The binder covered a largely hydrophobic surface of a DUF4180 domain-containing protein from Bacteroidales. Helices, strands and loops all contributed to this patch, where phenylalanines and leucines lay alongside polar serines, lysines and glutamates.

Target sequence: MKEKSIISHQADGQTFLEVLSEKQFIGSVQDALDLIGEFFGQYYDGIIIHEHSISPRFFELKTRLAGDILQKFSNYHLRLAIVGDWSKYTSHSLAAFIVESNRGRMVNFATSTEEAVALLSRFK

The starting design was a 65-residue minibinder with two helices: PSAQLNRAIIVLAVLLVLAAARIYHDIEKRGSSPEDLREKEELEEQMREYTEVWRQARRELEALQ

Here is the predicted structure of the unmutated complex.
Amino acid sequence: MKEKSIISHQADGQTFLEVLSEKQFIGSVQDALDLIGEFFGQYYDGIIIHEHSISPRFFELKTRLAGDILQKFSNYHLRLAIVGDWSKYTSHSLAAFIVESNRGRMVNFATSTEEAVALLSRFK
Amino acid sequence: PSAQLNRAIIVLAVLLVLAAARIYHDIEKRGSSPEDLREKEELEEQMREYTEVWRQARRELEALQ
């Protein structure tokens, strides 16, 4: 049985949808579009995903699909939190990026779902 | 529309930085051959490029607000 489930979190009058999966399910533009499509017709203020659900191979399609991705996302007011163990990565570029991204509200890097909800709910 | 475009660029850039970092991590587990080191250097450069795209989009969004 495939195990992708959605959990709704409420905080400060806002709704955040957490996507749970034991397997990588975001590895192409189509997977990202399918995820967004599952939330059409629902009201939500942000999405929480886990780092292990994102395939590194998502990167390999960037050049020919970047335009399509930008068009599809341009119509959504998306706030995103990514939950993972960031300490395992040794890249200085990623470490600096995480610090900088976490100063804002568009994409936050968290170590737990509870932290993700707290970070997303800091801003409206 | 350009605020929506800049938000989309920000999300895409974050996903690309993360994907590159994940591949970098996986290469580190395989070893340190000359090819592995070259791939890691290329990934670091890509992450820096995507970070600059992200910064530019953020600055443009802030200028519109």

Each mutant was made from the best design so far, called the template, and compared with it. All structures and outcomes here were computed from models of the interface, not measured.

## Mutant 1: R22I

R22I, in the binder's first helix, improved predicted binding and became the template. The starting design had no reliable placement, whereas I22 now rested against target I54 and P56. A branched hydrocarbon probably suited these nonpolar neighbors better than a long, charged arginine.

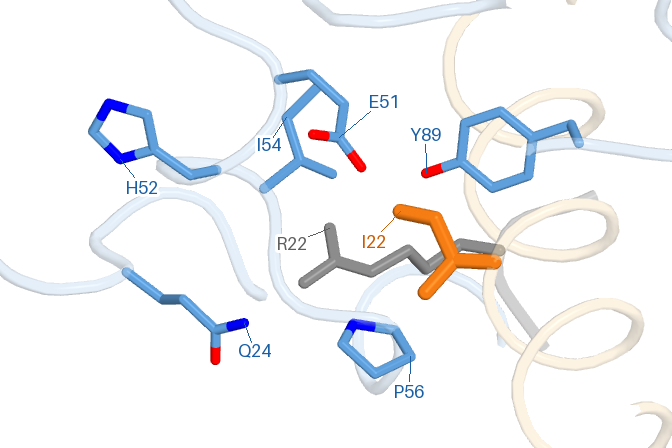
R22I, with the old side chain in gray, the new one in orange, and target residues including I54, P56 and Y89 in blue. The close-ups each come from a single predicted structure, whose polar contacts are dashed; the discussion ignores those that don't recur across predictions.

## Mutant 2: V14R and E44L

With V14R and E44L, the design was far less likely to bind, by the model, and had no dependable pose. V14 had nestled against target F97, V107 and F109, while E44, on the second helix, had hydrogen-bonded to target S91 and S93. Burying a charge, removing those bonds, or both could have been responsible.

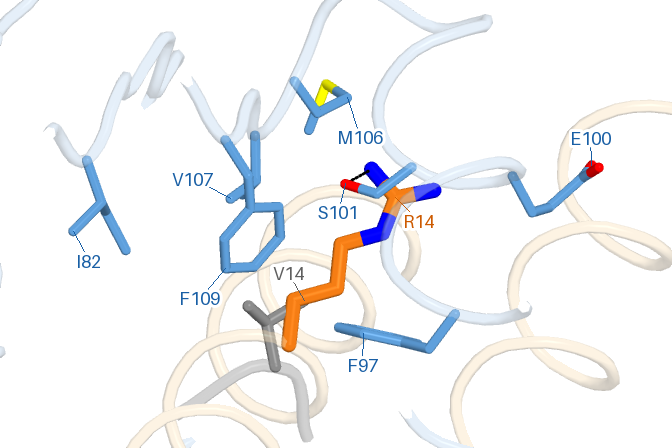
V14R among target residues including F97, V107 and F109.

## Mutant 3: A20Y

A20Y reduced predicted binding. The small alanine had sat against target F59, and with tyrosine the binder could not be placed reliably. There may have been too little room for a ring.

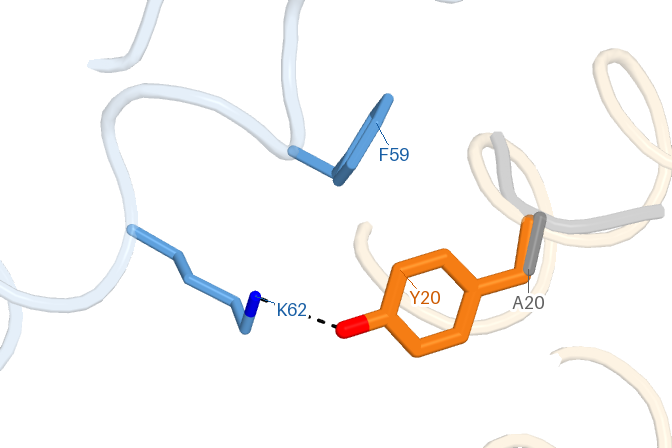
A20Y beside target F59 and K62.

## Mutant 4: M47K and W54F

The second-helix mutations M47K and W54F left predicted binding about the same, so the template stayed. K47 replaced methionine's contact with target S93 by hydrogen bonds to S91 and S93, while the binder's E44 lost its bond to S91. F54 met target F97, E100 and S101 as tryptophan had, suggesting that a smaller ring could serve.

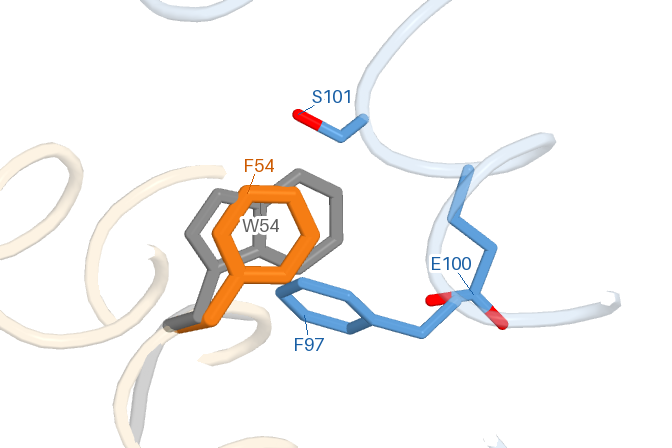
W54F with target F97, E100 and S101.

## Mutant 5: H25Q

Predicted binding was essentially unchanged by H25Q, which was not kept. Like histidine, glutamine hydrogen-bonded to the backbone of target K88 and touched Y89. It added a bond to the backbone of target T90, perhaps offset by the binder's E28 losing its bond to that residue.

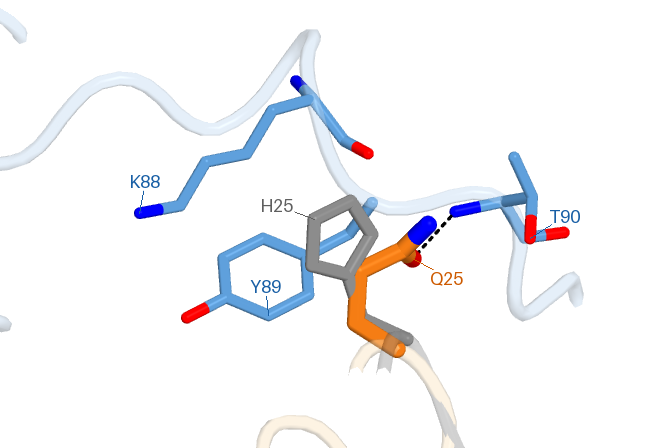
H25Q alongside target K88, Y89 and T90.

## Mutant 6: V11I and L16A

Pairing V11I with L16A made little difference to predicted binding, and neither was retained. Binder position 11 leaned on target L78 with either side chain. L16 had only grazed target F58 and F59, and alanine still brushed F58, so there was probably little to lose.

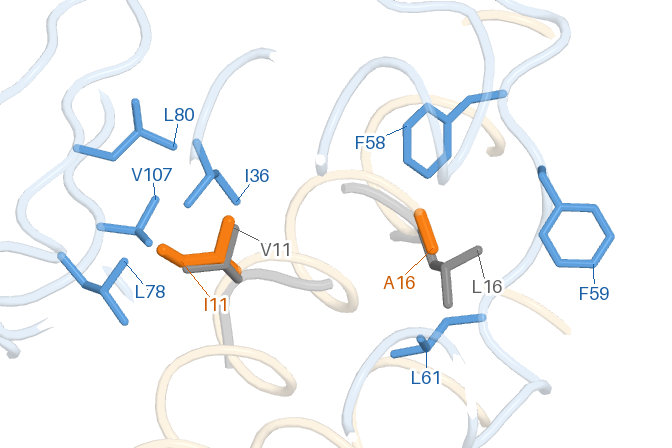
V11I and L16A with target residues including F58, F59 and L78.

## Mutant 7: V14A and D26Q

V14A and D26Q greatly improved predicted binding, and both entered the template. A14 stayed against target F97 and V107 but no longer reached F109. Q26 lightly touched target P56, where aspartate had lacked a steady partner.

Alanine favors helices and may have fitted this hydrophobic spot more comfortably. Glutamine also suits a helix better than aspartate, so neither mutation could take sole credit.

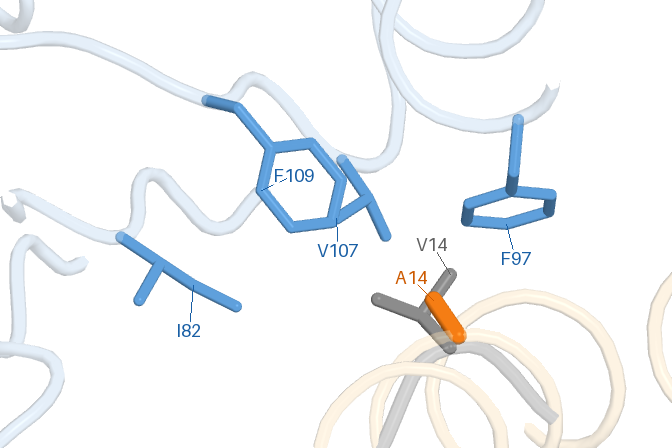
V14A with target I82, F97, V107 and F109.

## Mutant 8: I10M

I10M made the design more likely to bind, by the model, and was carried forward. Both side chains contacted target M106, while the binder's Y50 shifted from target F59 to K62. Flexible methionine may have fitted M106 better, though the contacts offered no clear explanation.

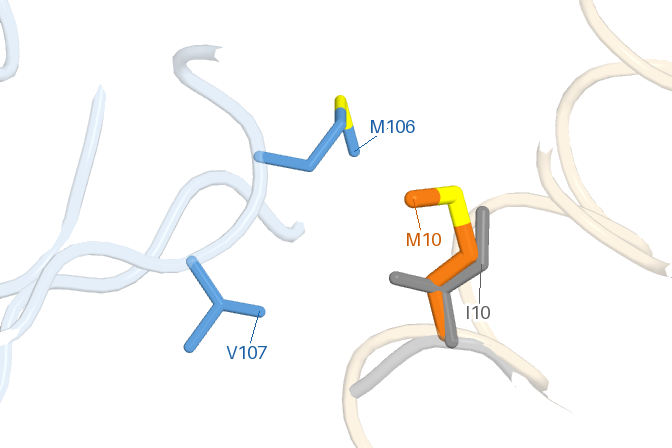
I10M next to target M106 and V107.

## Mutant 9: I23W

Predicted binding fell with I23W. Isoleucine had spanned target P56 and F59, but tryptophan met only P56. Farther away, the binder's I9 lost target L70 and its E44 lost a bond to the backbone of target S93, hinting that the bulky ring shifted the binder.

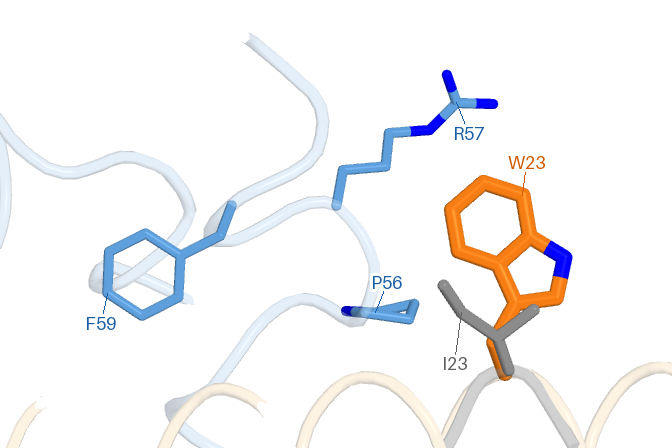
I23W near target P56, R57 and F59.

## Mutant 10: I23R and H25D

Together, I23R and H25D reduced predicted binding. R23 lost target F59 and only skimmed P56, while D25 kept target Y89 but lost K88. The binder's A20 also parted from F59. Either new charge might have unsettled this end of the first helix.

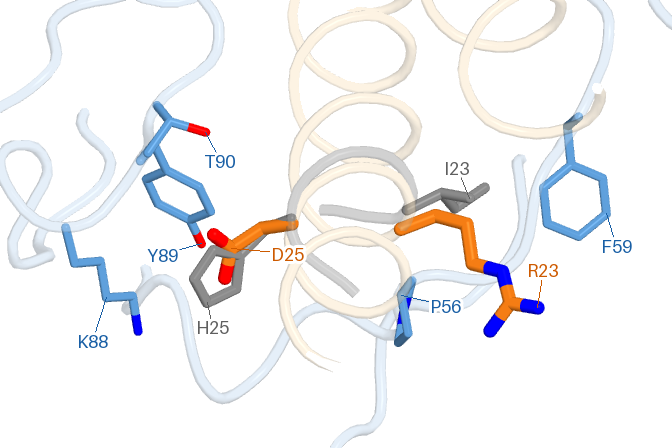
H25D and I23R with target P56, F59, K88, Y89 and T90.

## Mutant 11: H25M and M47H

Combining H25M and M47H sharply reduced predicted binding and left the binder's placement uncertain. H25 had lain against target K88 and Y89, and M47 against target S91 and S93. Altering both helices' contacts with this stretch may have been too disruptive, but the effects could not be separated.

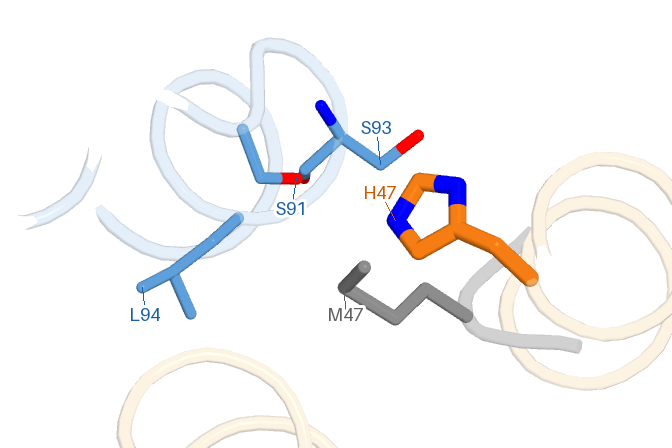
M47H, overlaid on the template's pose, with target S91, S93 and L94.

## Mutant 12: Q4T and L15I

The model rated the mutant carrying Q4T and L15I less likely to bind. T4 kept target S74 and added a hydrogen bond to its backbone, and I15 still met target F58 and L80. However, the binder's L12 lost target F73, and its L16 and Y50 lost target K62. Both new residues branch near the backbone, which may have strained the helix.

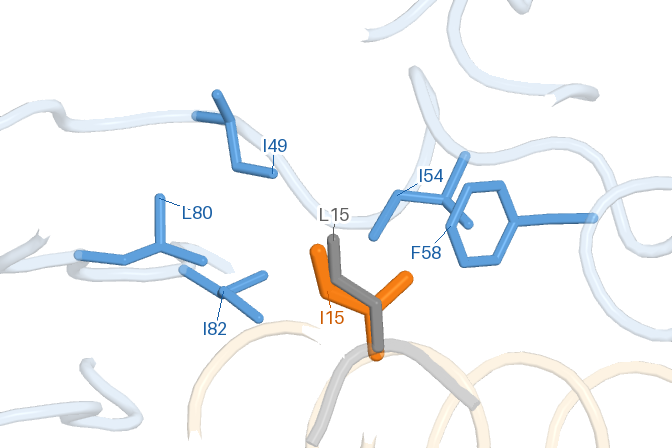
L15I amid target residues including F58, L80 and I82.

## Mutant 13: E28H

E28H brought a large drop in predicted binding, with no trustworthy pose. In the template, glutamate had made only glancing contact with target T90, so the contacts did not explain the result.

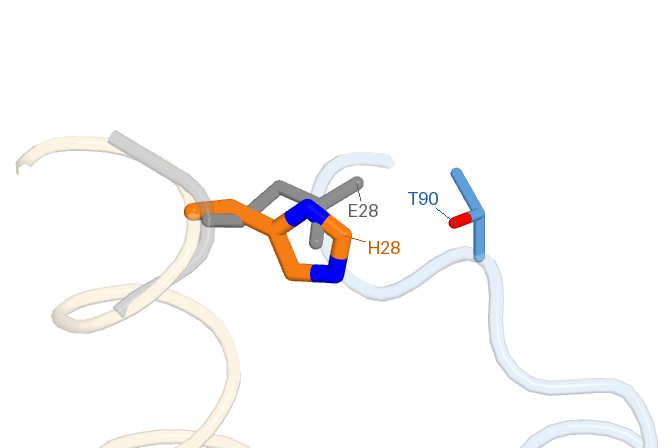
E28H beside target T90.

## Mutant 14: A8L and E28L

A8L with E28L made binding much less likely, by the model. L8 reached target L33 and L78 instead of F73, and the binder's I9 and L12 lost target L70 and F73, respectively. L28 grazed target T90 as before. Extra bulk at position 8 may have displaced the helix, though E28H suggested that losing the glutamate could also matter.

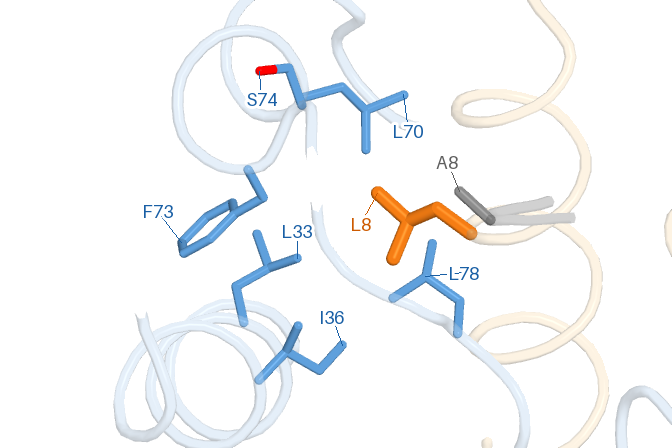
A8L with target residues including L33, F73 and L78.

## Mutant 15: A14M

Predicted binding was greatly reduced by A14M. Methionine kept target F97 and V107 and extended to L80 and I82, but touching more of the target did not help. In line with the arginine and alanine mutants, binder position 14 appeared to favor a small residue.

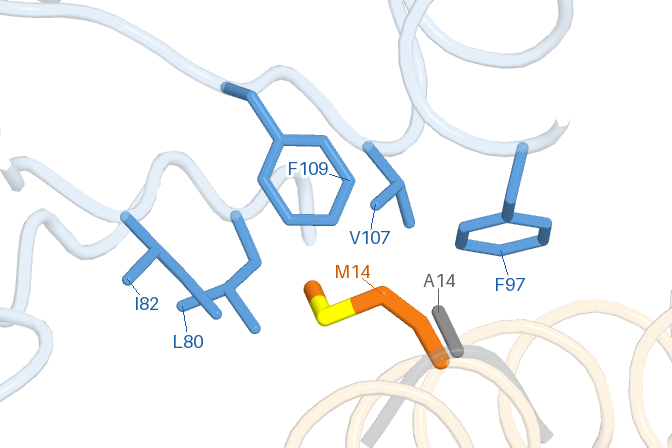
A14M among target L80, I82, F97, V107 and F109.

## Mutant 16: Q4T and V11W

Q4T plus V11W lowered predicted binding steeply. T4 moved from target S74 to F73, and W11 spread beyond target L78 to I36, R79 and L80, while the binder's I9 lost target L70. Tryptophan may have wedged the surfaces apart, but Q4T was never tested alone and could have contributed.

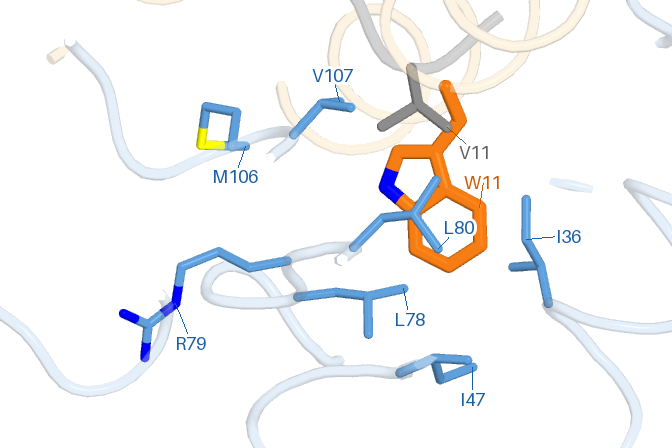
V11W with target residues including I36, L78, R79 and L80.

## Mutant 17: I23R

On its own, I23R left predicted binding about level and was not adopted. Arginine lost target P56 but held F59, perhaps through its hydrocarbon stem. This implicated H25D, alone or in combination, in the decline of mutant 10.

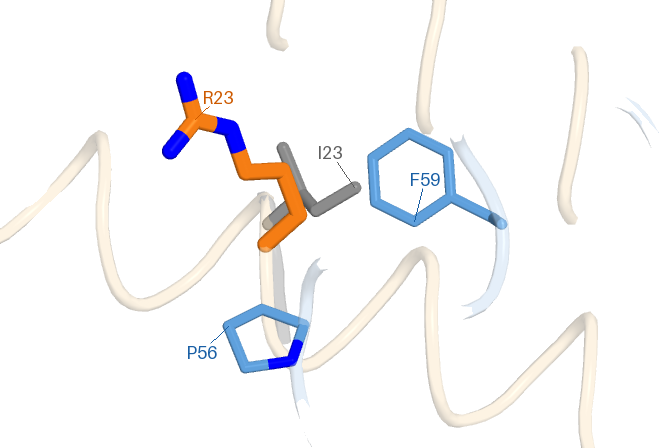
I23R beside target P56 and F59.

## What the target wants from a binder

The best design carried I10M, V14A, R22I and D26Q. It had a confidently modelled interface and was predicted to be far more likely to bind than the start.

Final sequence: PSAQLNRAIMVLAALLVLAAAIIYHQIEKRGSSPEDLREKEELEEQMREYTEVWRQARRELEALQ

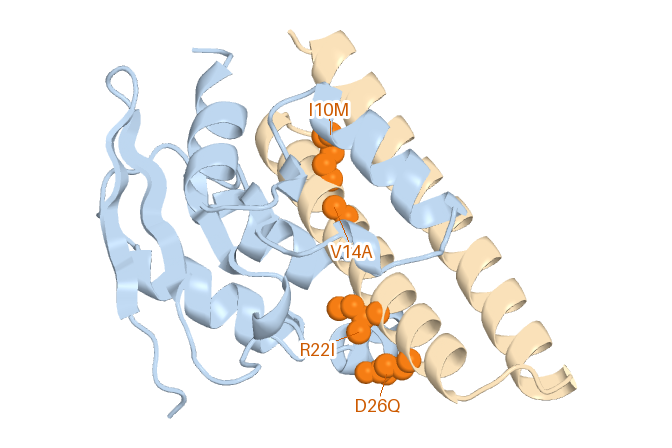
The final complex, with the target in pale blue, the binder in pale orange, and side chains that differ from the start as orange spheres.

The predictions favored a hydrophobic first helix carrying most of the interface. Binder M10 met target M106, V11 met L78, L12 met L65 and F73, L15 met F58 and L80, and I22 met I54, P56 and Y89. Small residues seemed best between these larger ones: alanine at binder position 14, facing target F97 and V107, at position 20, facing F59, and less certainly at position 8. Position 23 accepted isoleucine or arginine, faring best when it still reached target F59.

Polar and aromatic side chains completed the interface. Binder position 25 took histidine or glutamine beside target K88 and Y89. On the second helix, E44 hydrogen-bonded to target S91 and S93, W54 covered F97, and R55 and R58 formed salt bridges with target E100.

The predictions argued against arginine at binder position 22, bulk at 14 and 20, tryptophan at 23 and, for unclear reasons, replacing E28. Tryptophan at 11 and aspartate at 25 were also suspect, though seen only in paired mutations. Overall, the models favored side chains sized to the available space over larger ones that simply reached more of the target.